The surface this nanobody covers belongs to a Tsukamurella protein containing a mycothiol-dependent maleylpyruvate isomerase metal-binding domain. It is built mostly from helices and loops, with aromatic side chains lying among charged ones. Structures and outcomes here all come from prediction, and none is measured.

Target: MTTSLWFDSIAADGARIAATDPAVLDRPVPSCPGWTVRDLVIHTGAANRWATMFLQAGPDSKERFAPDVSDAPDGAALLDWYSGVVAALLDELRAHDPDEPARAFIGRTRARFWMRRMTQEVSVHRWDLQNSLPGGAEPIDPAVAADGITELTQMQMPLIIGKQGLGDHLDGATIAVVATDTGDEWVLRLRKDGVDVLGGEDALAPADVTLRGTASDLELVLWRRLPVDTVDLRGERSILDGLLDTLVI

Starting binder: EVQLVESGGGLVQAGGFLRLSCELRGSDLDFFASAWFRQAPGKEREFVAGMSFKTVYAEFVKGRFTISRDNAKSTVYLQMSSLKPEDTAIYFCARSFGARGLERPKAYYYWGRGTQVTVSS

Co-folded model of the target and the binder:
Amino acid sequence: MTTSLWFDSIAADGARIAATDPAVLDRPVPSCPGWTVRDLVIHTGAANRWATMFLQAGPDSKERFAPDVSDAPDGAALLDWYSGVVAALLDELRAHDPDEPARAFIGRTRARFWMRRMTQEVSVHRWDLQNSLPGGAEPIDPAVAADGITELTQMQMPLIIGKQGLGDHLDGATIAVVATDTGDEWVLRLRKDGVDVLGGEDALAPADVTLRGTASDLELVLWRRLPVDTVDLRGERSILDGLLDTLVI
Amino acid sequence: EVQLVESGGGLVQAGGFLRLSCELRGSDLDFFASAWFRQAPGKEREFVAGMSFKTVYAEFVKGRFTISRDNAKSTVYLQMSSLKPEDTAIYFCARSFGARGLERPKAYYYWGRGTQVTVSS
Repeated sequence: MTTSLWFDSIAADGARIAATDPAVLDRPVPSCPGWTVRDLVIHTGAANRWATMFLQAGPDSKERFAPDVSDAPDGAALLDWYSGVVAALLDELRAHDPDEPARAFIGRTRARFWMRRMTQEVSVHRWDLQNSLPGGAEPIDPAVAADGITELTQMQMPLIIGKQGLGDHLDGATIAVVATDTGDEWVLRLRKDGVDVLGGEDALAPADVTLRGTASDLELVLWRRLPVDTVDLRGERSILDGLLDTLVI
Repeated sequence: EVQLVESGGGLVQAGGFLRLSCELRGSDLDFFASAWFRQAPGKEREFVAGMSFKTVYAEFVKGRFTISRDNAKSTVYLQMSSLKPEDTAIYFCARSFGARGLERPKAYYYWGRGTQVTVSS
């Protein structure tokens, strides 16, 4: 995924969030239990500001900080506040070469980590917001969703499984994820303490469970936003259920 | 290496107060959700209070406890007042990689070792 696609996605979905009707700010967000739309906007702004702070601090900084959102106003002004926050994020992201060193909560990385992370943060929370409204949510852009599945397999899955572990019956199990609209495929081998993304000959064997659907539906199922029945599942469902029970994102 | 360091536990009489502290060391998790859980002997671990950009309290707290943080010190606090013998437990702090599901232990991937709170009648 190119940097312009990341930046265009953040701009488009950020604008959708900022265009929210202020009358809905107190509505509950079903995909984020306990949150209102107001909470979602403040959280998303906090995340955007946090990424901005990491990029500004640079790869060698040891400064400790958390985003301050005490400036988030009440009422309709909150949406103008968010528009400013996401605009500042985009200005910062555009100032960096994607391959230059950067600092993140996962340690030393490259600036593209934040470009991808913030694309996913804004896109998934845009979906969450729209999902709280009568008109329903637009899907996540297919390319953005496929990149989000890649990120999940490269970062969140290894990190979470490494900390929580998987049950013995999941060790060695394989999952194929097949995006029918983009043609992307991910073949995962689960371990008690991690996950491998299989390629080449290792990926040719039939997986123990296969998920098929649009990239948007697949990402949302894996992010525990949509039920598994949203996608076509073949094989051992208990393997997927075990993974999802561990991925409390 | 991520480390959560609790302090402030101890023995206190009913009606008293304590302030628990939980310092995050070794990583930049300050944005993510923080929580306090407790476990009495023979009982399951139960949610007490959680915080991200907002706070959530278990119903049994009823305004007696306050969660707060000092971002400059990467420290989360639990101010406990009007303590009761049934508040006797080991109190654990926890951190997640997200902000959803604050009440669920499974949402938390880093745990402190716990600090004992004992409330005498």

Numbering runs sequentially along each chain, without an antibody scheme. Each step edits the binder and is compared with the incumbent, the best design so far.

## Step 1: L29F/F53M

Binder L29, in CDR1, has no lasting target contact, while F53, in CDR2, rests against target W35, D39 and H43. Is L29F/F53M a help, a hindrance or neither?

Result: A predicted help, and this becomes the incumbent. F29 meets target I106 and hydrogen-bonds through its backbone to target R64, while M53 lies against target I42 and H43. Binder D30 also takes over D28's contacts with target F54 and R103. The larger residue at 29 may reseat CDR1, but the credit cannot be divided.

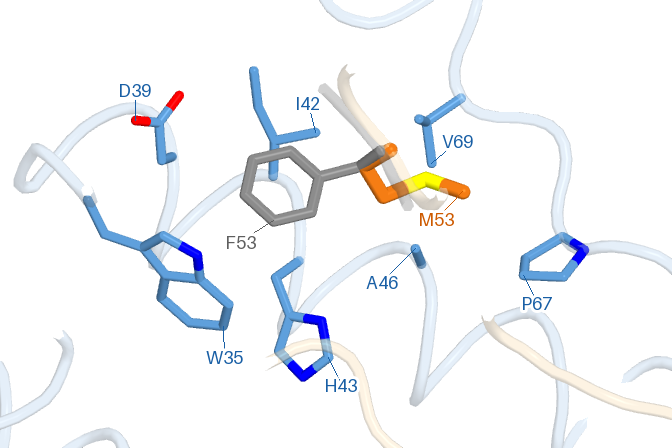
F53M beside target W35, D39, I42 and H43, with the old side chain gray, the new one orange and target residues blue. The close-ups each come from a single predicted structure, whose polar contacts are dashed; the description keeps to bonds found in a majority of the models.

## Step 2: F31L/Y109S

Binder F31 only grazes target W50. Y109, in CDR3, lies against target I160, K163 and Q164 and hydrogen-bonds to the target's V248 backbone. How does F31L/Y109S affect the bound state?

Result: The modelled complex is destabilised, so the incumbent stays. L31 finds no regular partner, S109 just brushes target K163, and the pose shifts. Losing tyrosine's broad contact is a plausible cause, though F31L may contribute.

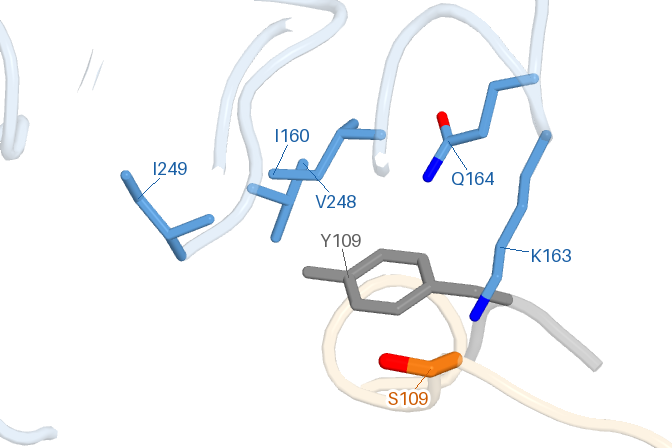
Y109S near target I160, K163, Q164 and V248.

## Step 3: G26A

Binder G26, in CDR1, makes only glancing contact with target R64. Does G26A affect binding?

Result: It doesn't appear to in the prediction, and the incumbent stays. A26 is equally peripheral. Nearby CDR1 contacts rearrange, with gains that perhaps offset the losses.

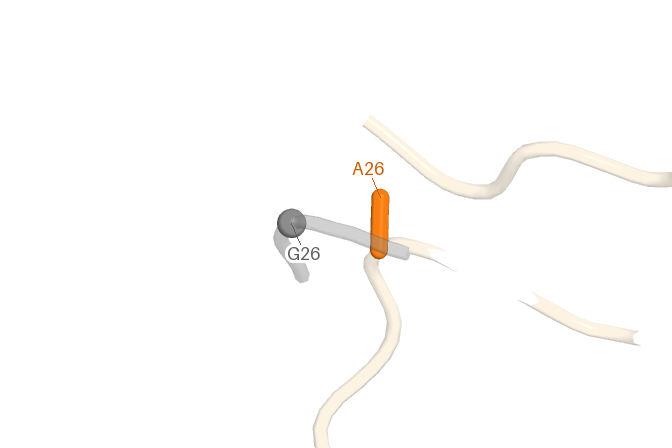
G26A, with no target residue near enough to be drawn.

## Step 4: K106Y/Y110R

In CDR3, binder K106 forms a salt bridge with target D245, touches target V248 and makes a backbone hydrogen bond to target Q164. Binder Y110 leans on target K163. Suppose we introduce K106Y/Y110R: what happens?

Result: Predicted binding weakens greatly, and both edits are dropped. Y106 keeps only the V248 contact, and R110 puts a positive charge beside target K163. Losing an attraction while adding a repulsion probably explains the fall.

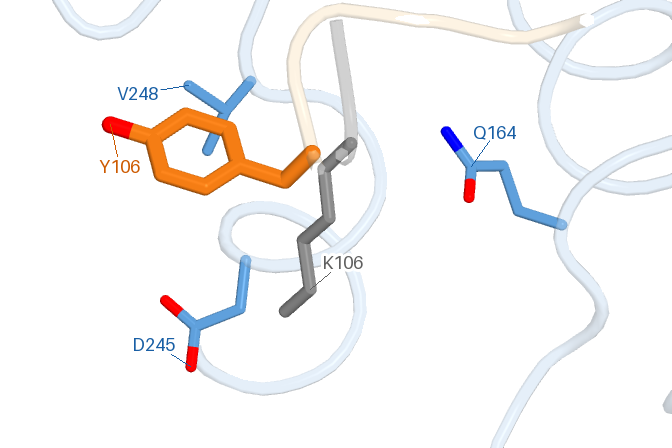
K106Y near target Q164, D245 and V248.

## Step 5: K106G

Now binder K106 alone changes, the residue contacting target Q164, D245 and V248. Will K106G bind worse?

Result: Yes, worse by prediction, so lysine stays. G106 barely reaches target V248, and the salt bridge and hydrogen bond disappear. As with tyrosine, the lost charge pairing may matter, and glycine may also loosen the loop.

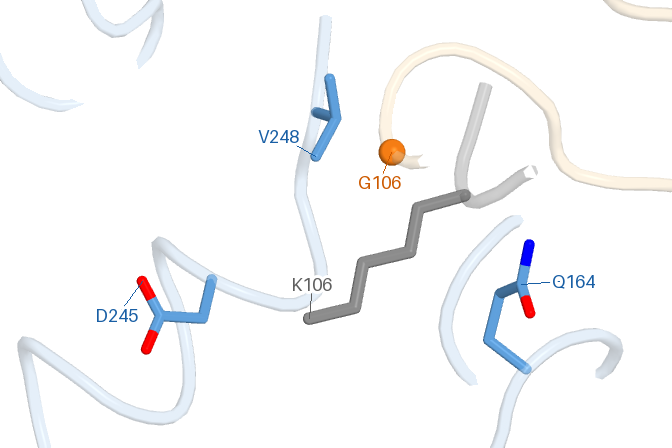
K106G near target Q164, D245 and V248.

## Step 6: R104N/Y108E

In CDR3, binder R104 touches target V248 and sits near the like-charged target R224. Binder Y108 makes a backbone hydrogen bond to target Q164. What is your verdict on R104N/Y108E?

Result: A help in the prediction, and both edits enter the incumbent. N104 only skims target V248, while E108 meets target I160 and makes a backbone hydrogen bond to target K163. Making the loop less positive plausibly suits this basic patch, though either edit could be responsible.

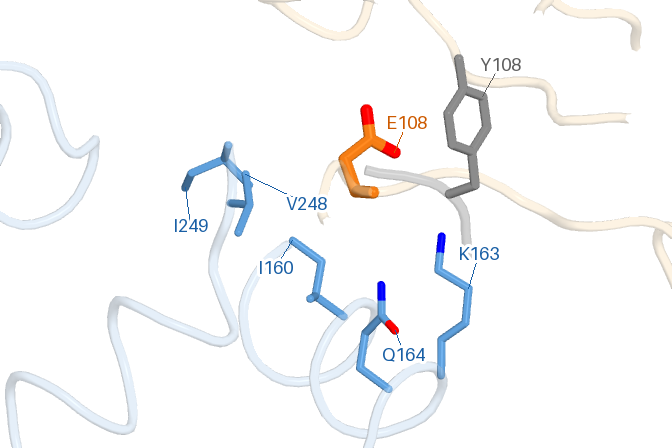
Y108E near target I160, K163, Q164 and V248.

## Step 7: D28A

Binder D28, in CDR1, touches target K62 and holds target R103 by a salt bridge and a backbone hydrogen bond. What does D28A do to the bound state?

Result: It is predicted to be less stable, so aspartate stays. A28 retains only the backbone bond, which suggests that the acidic side chain is useful between these positive residues.

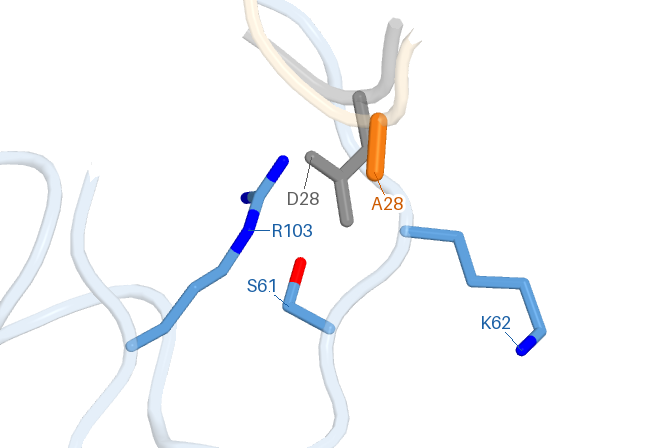
D28A near target S61, K62 and R103.

## Step 8: F97Y/Y110F

Binder F97, in CDR3, nestles against target W50 and F105, and Y110 against target K163. Does F97Y/Y110F, adding one hydroxyl and removing another, change binding?

Result: It seems to: predicted binding weakens, and the incumbent stays. Y97 keeps target F105 but trades W50 for L159, while F110 still meets target K163. A hydroxyl may be unwelcome in the hydrophobic patch around binder 97, but neither edit is tested alone.

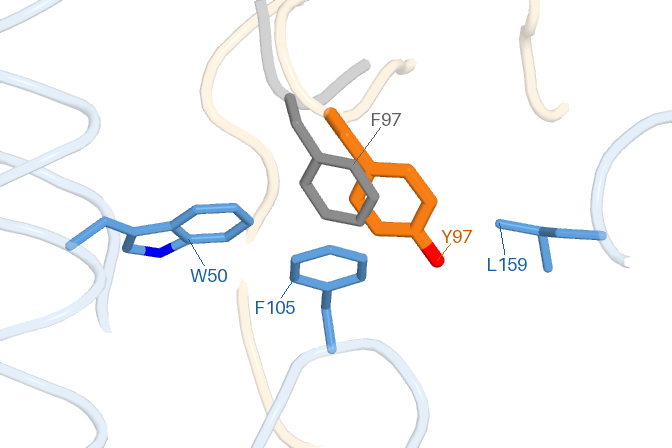
F97Y near target W50, F105 and L159.

## Step 9: M53F

Binder M53 now lies against target W35, D39, I42 and H43. Suppose M53F restores the starting residue: what follows?

Result: Binding is expected to improve, and this is the new incumbent. F53 touches the same residues, so the local contacts don't explain the gain, though a rigid ring may fit more snugly. Elsewhere, binder F29 regains target R64 and I106. In hindsight, L29F probably carried step 1.

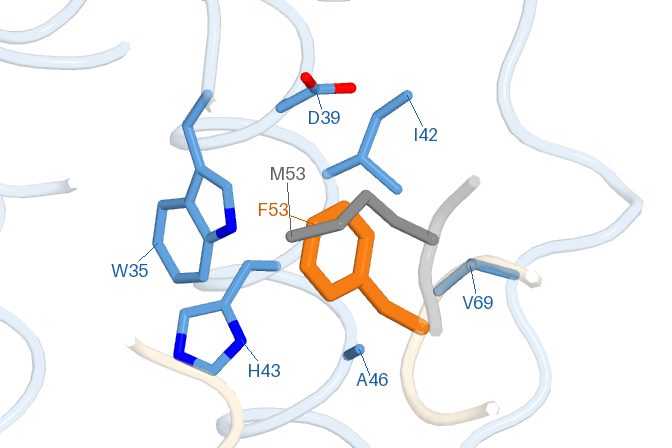
M53F near target W35, D39, I42 and H43.

## Step 10: D30N/F53M

Binder D30, in CDR1, forms salt bridges with target R64 and R103, touches target F54 and F105, and pairs its backbone with that of F105. Binder F53 covers target W35, D39, I42 and H43. Will D30N/F53M bind worse?

Result: Yes, far worse in the prediction, and neither edit is kept. M53 retains the same neighbours, but N30 loses the salt bridges and only brushes the target. Step 9 already disfavours methionine, and the missing charge probably deepens the loss.

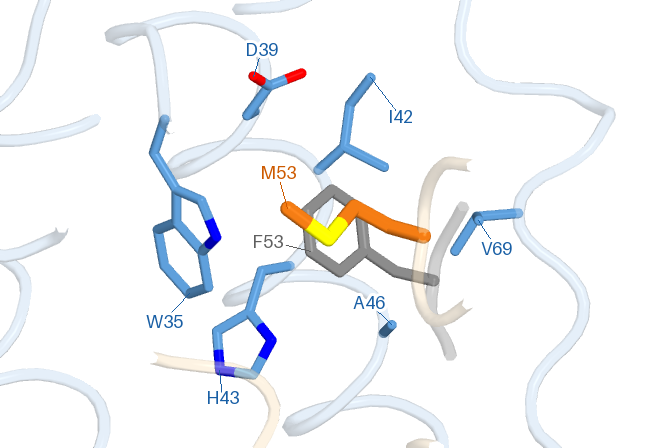
F53M near target W35, D39, I42 and H43.

## Step 11: R100W/Y109E

Binder R100, in CDR3, hydrogen-bonds to the backbone of target S31 and I249 and touches target C32 and the like-charged R225. Binder Y109 makes a backbone hydrogen bond to target K163. Does R100W/Y109E help, hinder or do neither?

Result: It hinders predicted binding, so the incumbent stays. W100 settles against target C32, P33 and W35, bonding to the P33 backbone, while E109 scarcely reaches target I160 and K163. Binder E108 also loses its hold on those two. Arginine's lost hydrogen bonds and the disturbed loop may both outweigh any relief from repulsion.

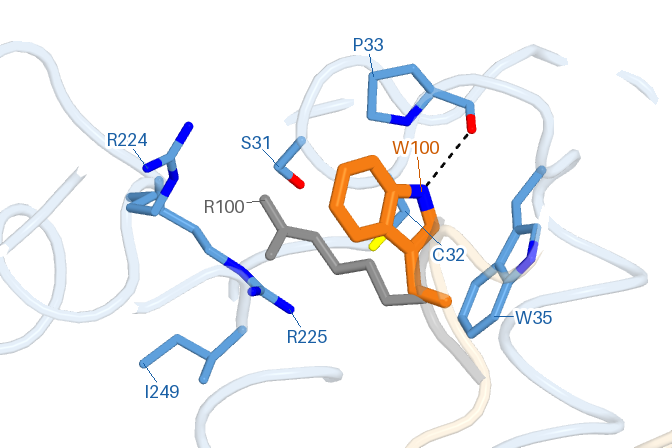
R100W near target S31, C32, P33, W35, R225 and I249.

## Step 12: F29Y

Binder F29 rests on target I106, with its backbone bonded to target R64. How would you characterise the bound state with F29Y?

Result: Essentially unaltered in the model, and phenylalanine stays. Y29 keeps both contacts, so there appears to be room for a hydroxyl but no reward for it.

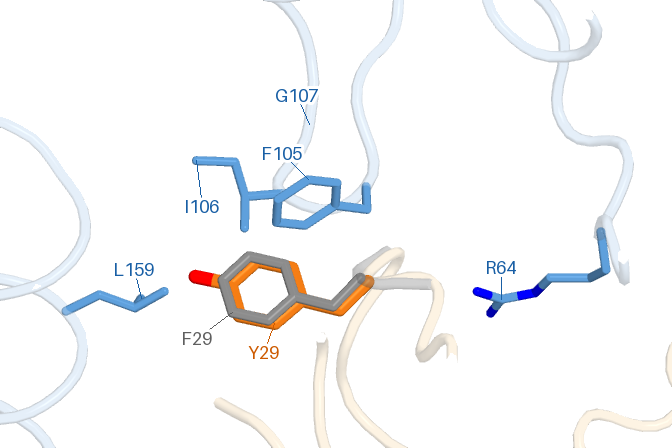
F29Y near target R64, F105 and I106.

## Step 13: E108I

Binder E108 touches target I160, holds target K163 by a salt bridge and a backbone hydrogen bond, and pairs backbones with target V248. Does E108I make a difference?

Result: Apparently not to predicted binding, and glutamate stays. I108 instead makes a backbone hydrogen bond to target Q164, while binder F97 and R100 gain contacts that may compensate. The salt bridge seems dispensable, which cautions against crediting step 6 to glutamate's charge.

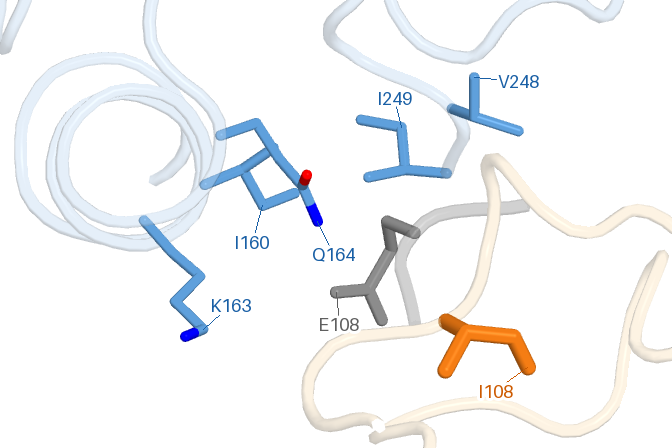
E108I near target I160, K163, Q164 and V248.

## Step 14: D30N/K54T

Binder D30 bridges target R64 and R103 while touching target F54 and F105. Binder K54, in CDR2, forms a salt bridge with target D39. What would D30N/K54T do to binding?

Result: It is predicted to weaken sharply, and the incumbent stays. N30 keeps target F54 and the backbone pairing with F105 but loses the salt bridges, and T54 has no persistent contact. Both large losses involving D30N point toward that charge, although each includes another edit.

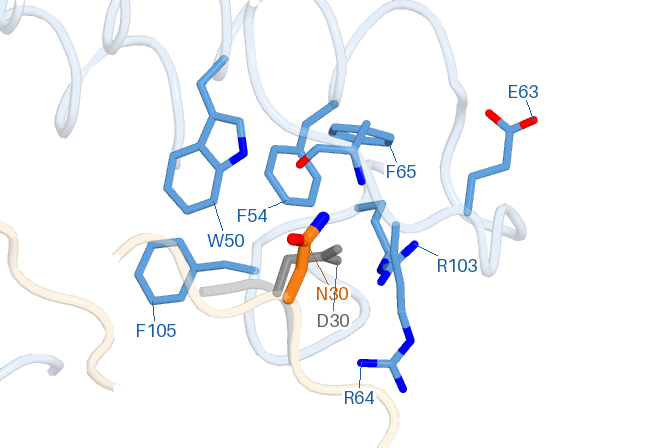
D30N near target F54, R64, R103 and F105.

## What this target wants

The best design is the incumbent from step 9, carrying L29F/R104N/Y108E. It is predicted to bind far better than the start, with a confidently modelled interface.

Final binder: EVQLVESGGGLVQAGGFLRLSCELRGSDFDFFASAWFRQAPGKEREFVAGMSFKTVYAEFVKGRFTISRDNAKSTVYLQMSSLKPEDTAIYFCARSFGARGLENPKAEYYWGRGTQVTVSS

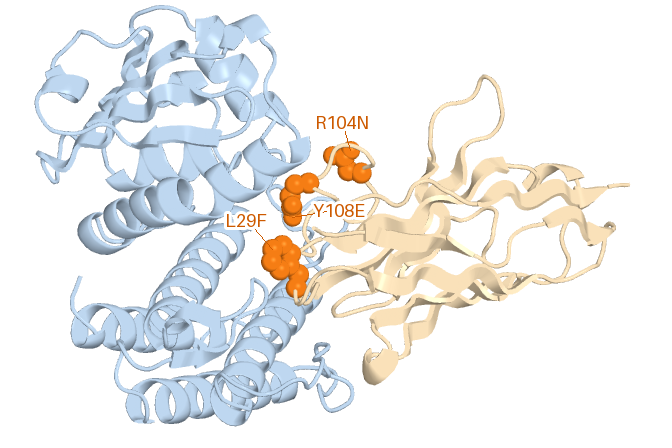
The whole final complex, with the target pale blue, the binder pale orange and side chains that differ from the start as orange spheres.

In CDR1, the predictions favour acids at binder 28 and 30 near target R64 and R103, and either phenylalanine or tyrosine at binder 29 against target I106. Binder F32, never edited, covers target H43, A46, A47, W50 and P67. In CDR2, they prefer phenylalanine to methionine at 53, with K54 paired to target D39.

In CDR3, they favour keeping F97 against target F105, R100 bonded to the target backbone, and Y109 and Y110 beside target K163, although that evidence comes from paired edits. Binder 108 accepts glutamate or isoleucine. Lysine beats glycine at 106 where tested, though it has no steady contact in the final complex.

The predictions argue against neutralising the CDR1 acids, stripping aromatic contacts, or placing more positive charge near target K163 and R224.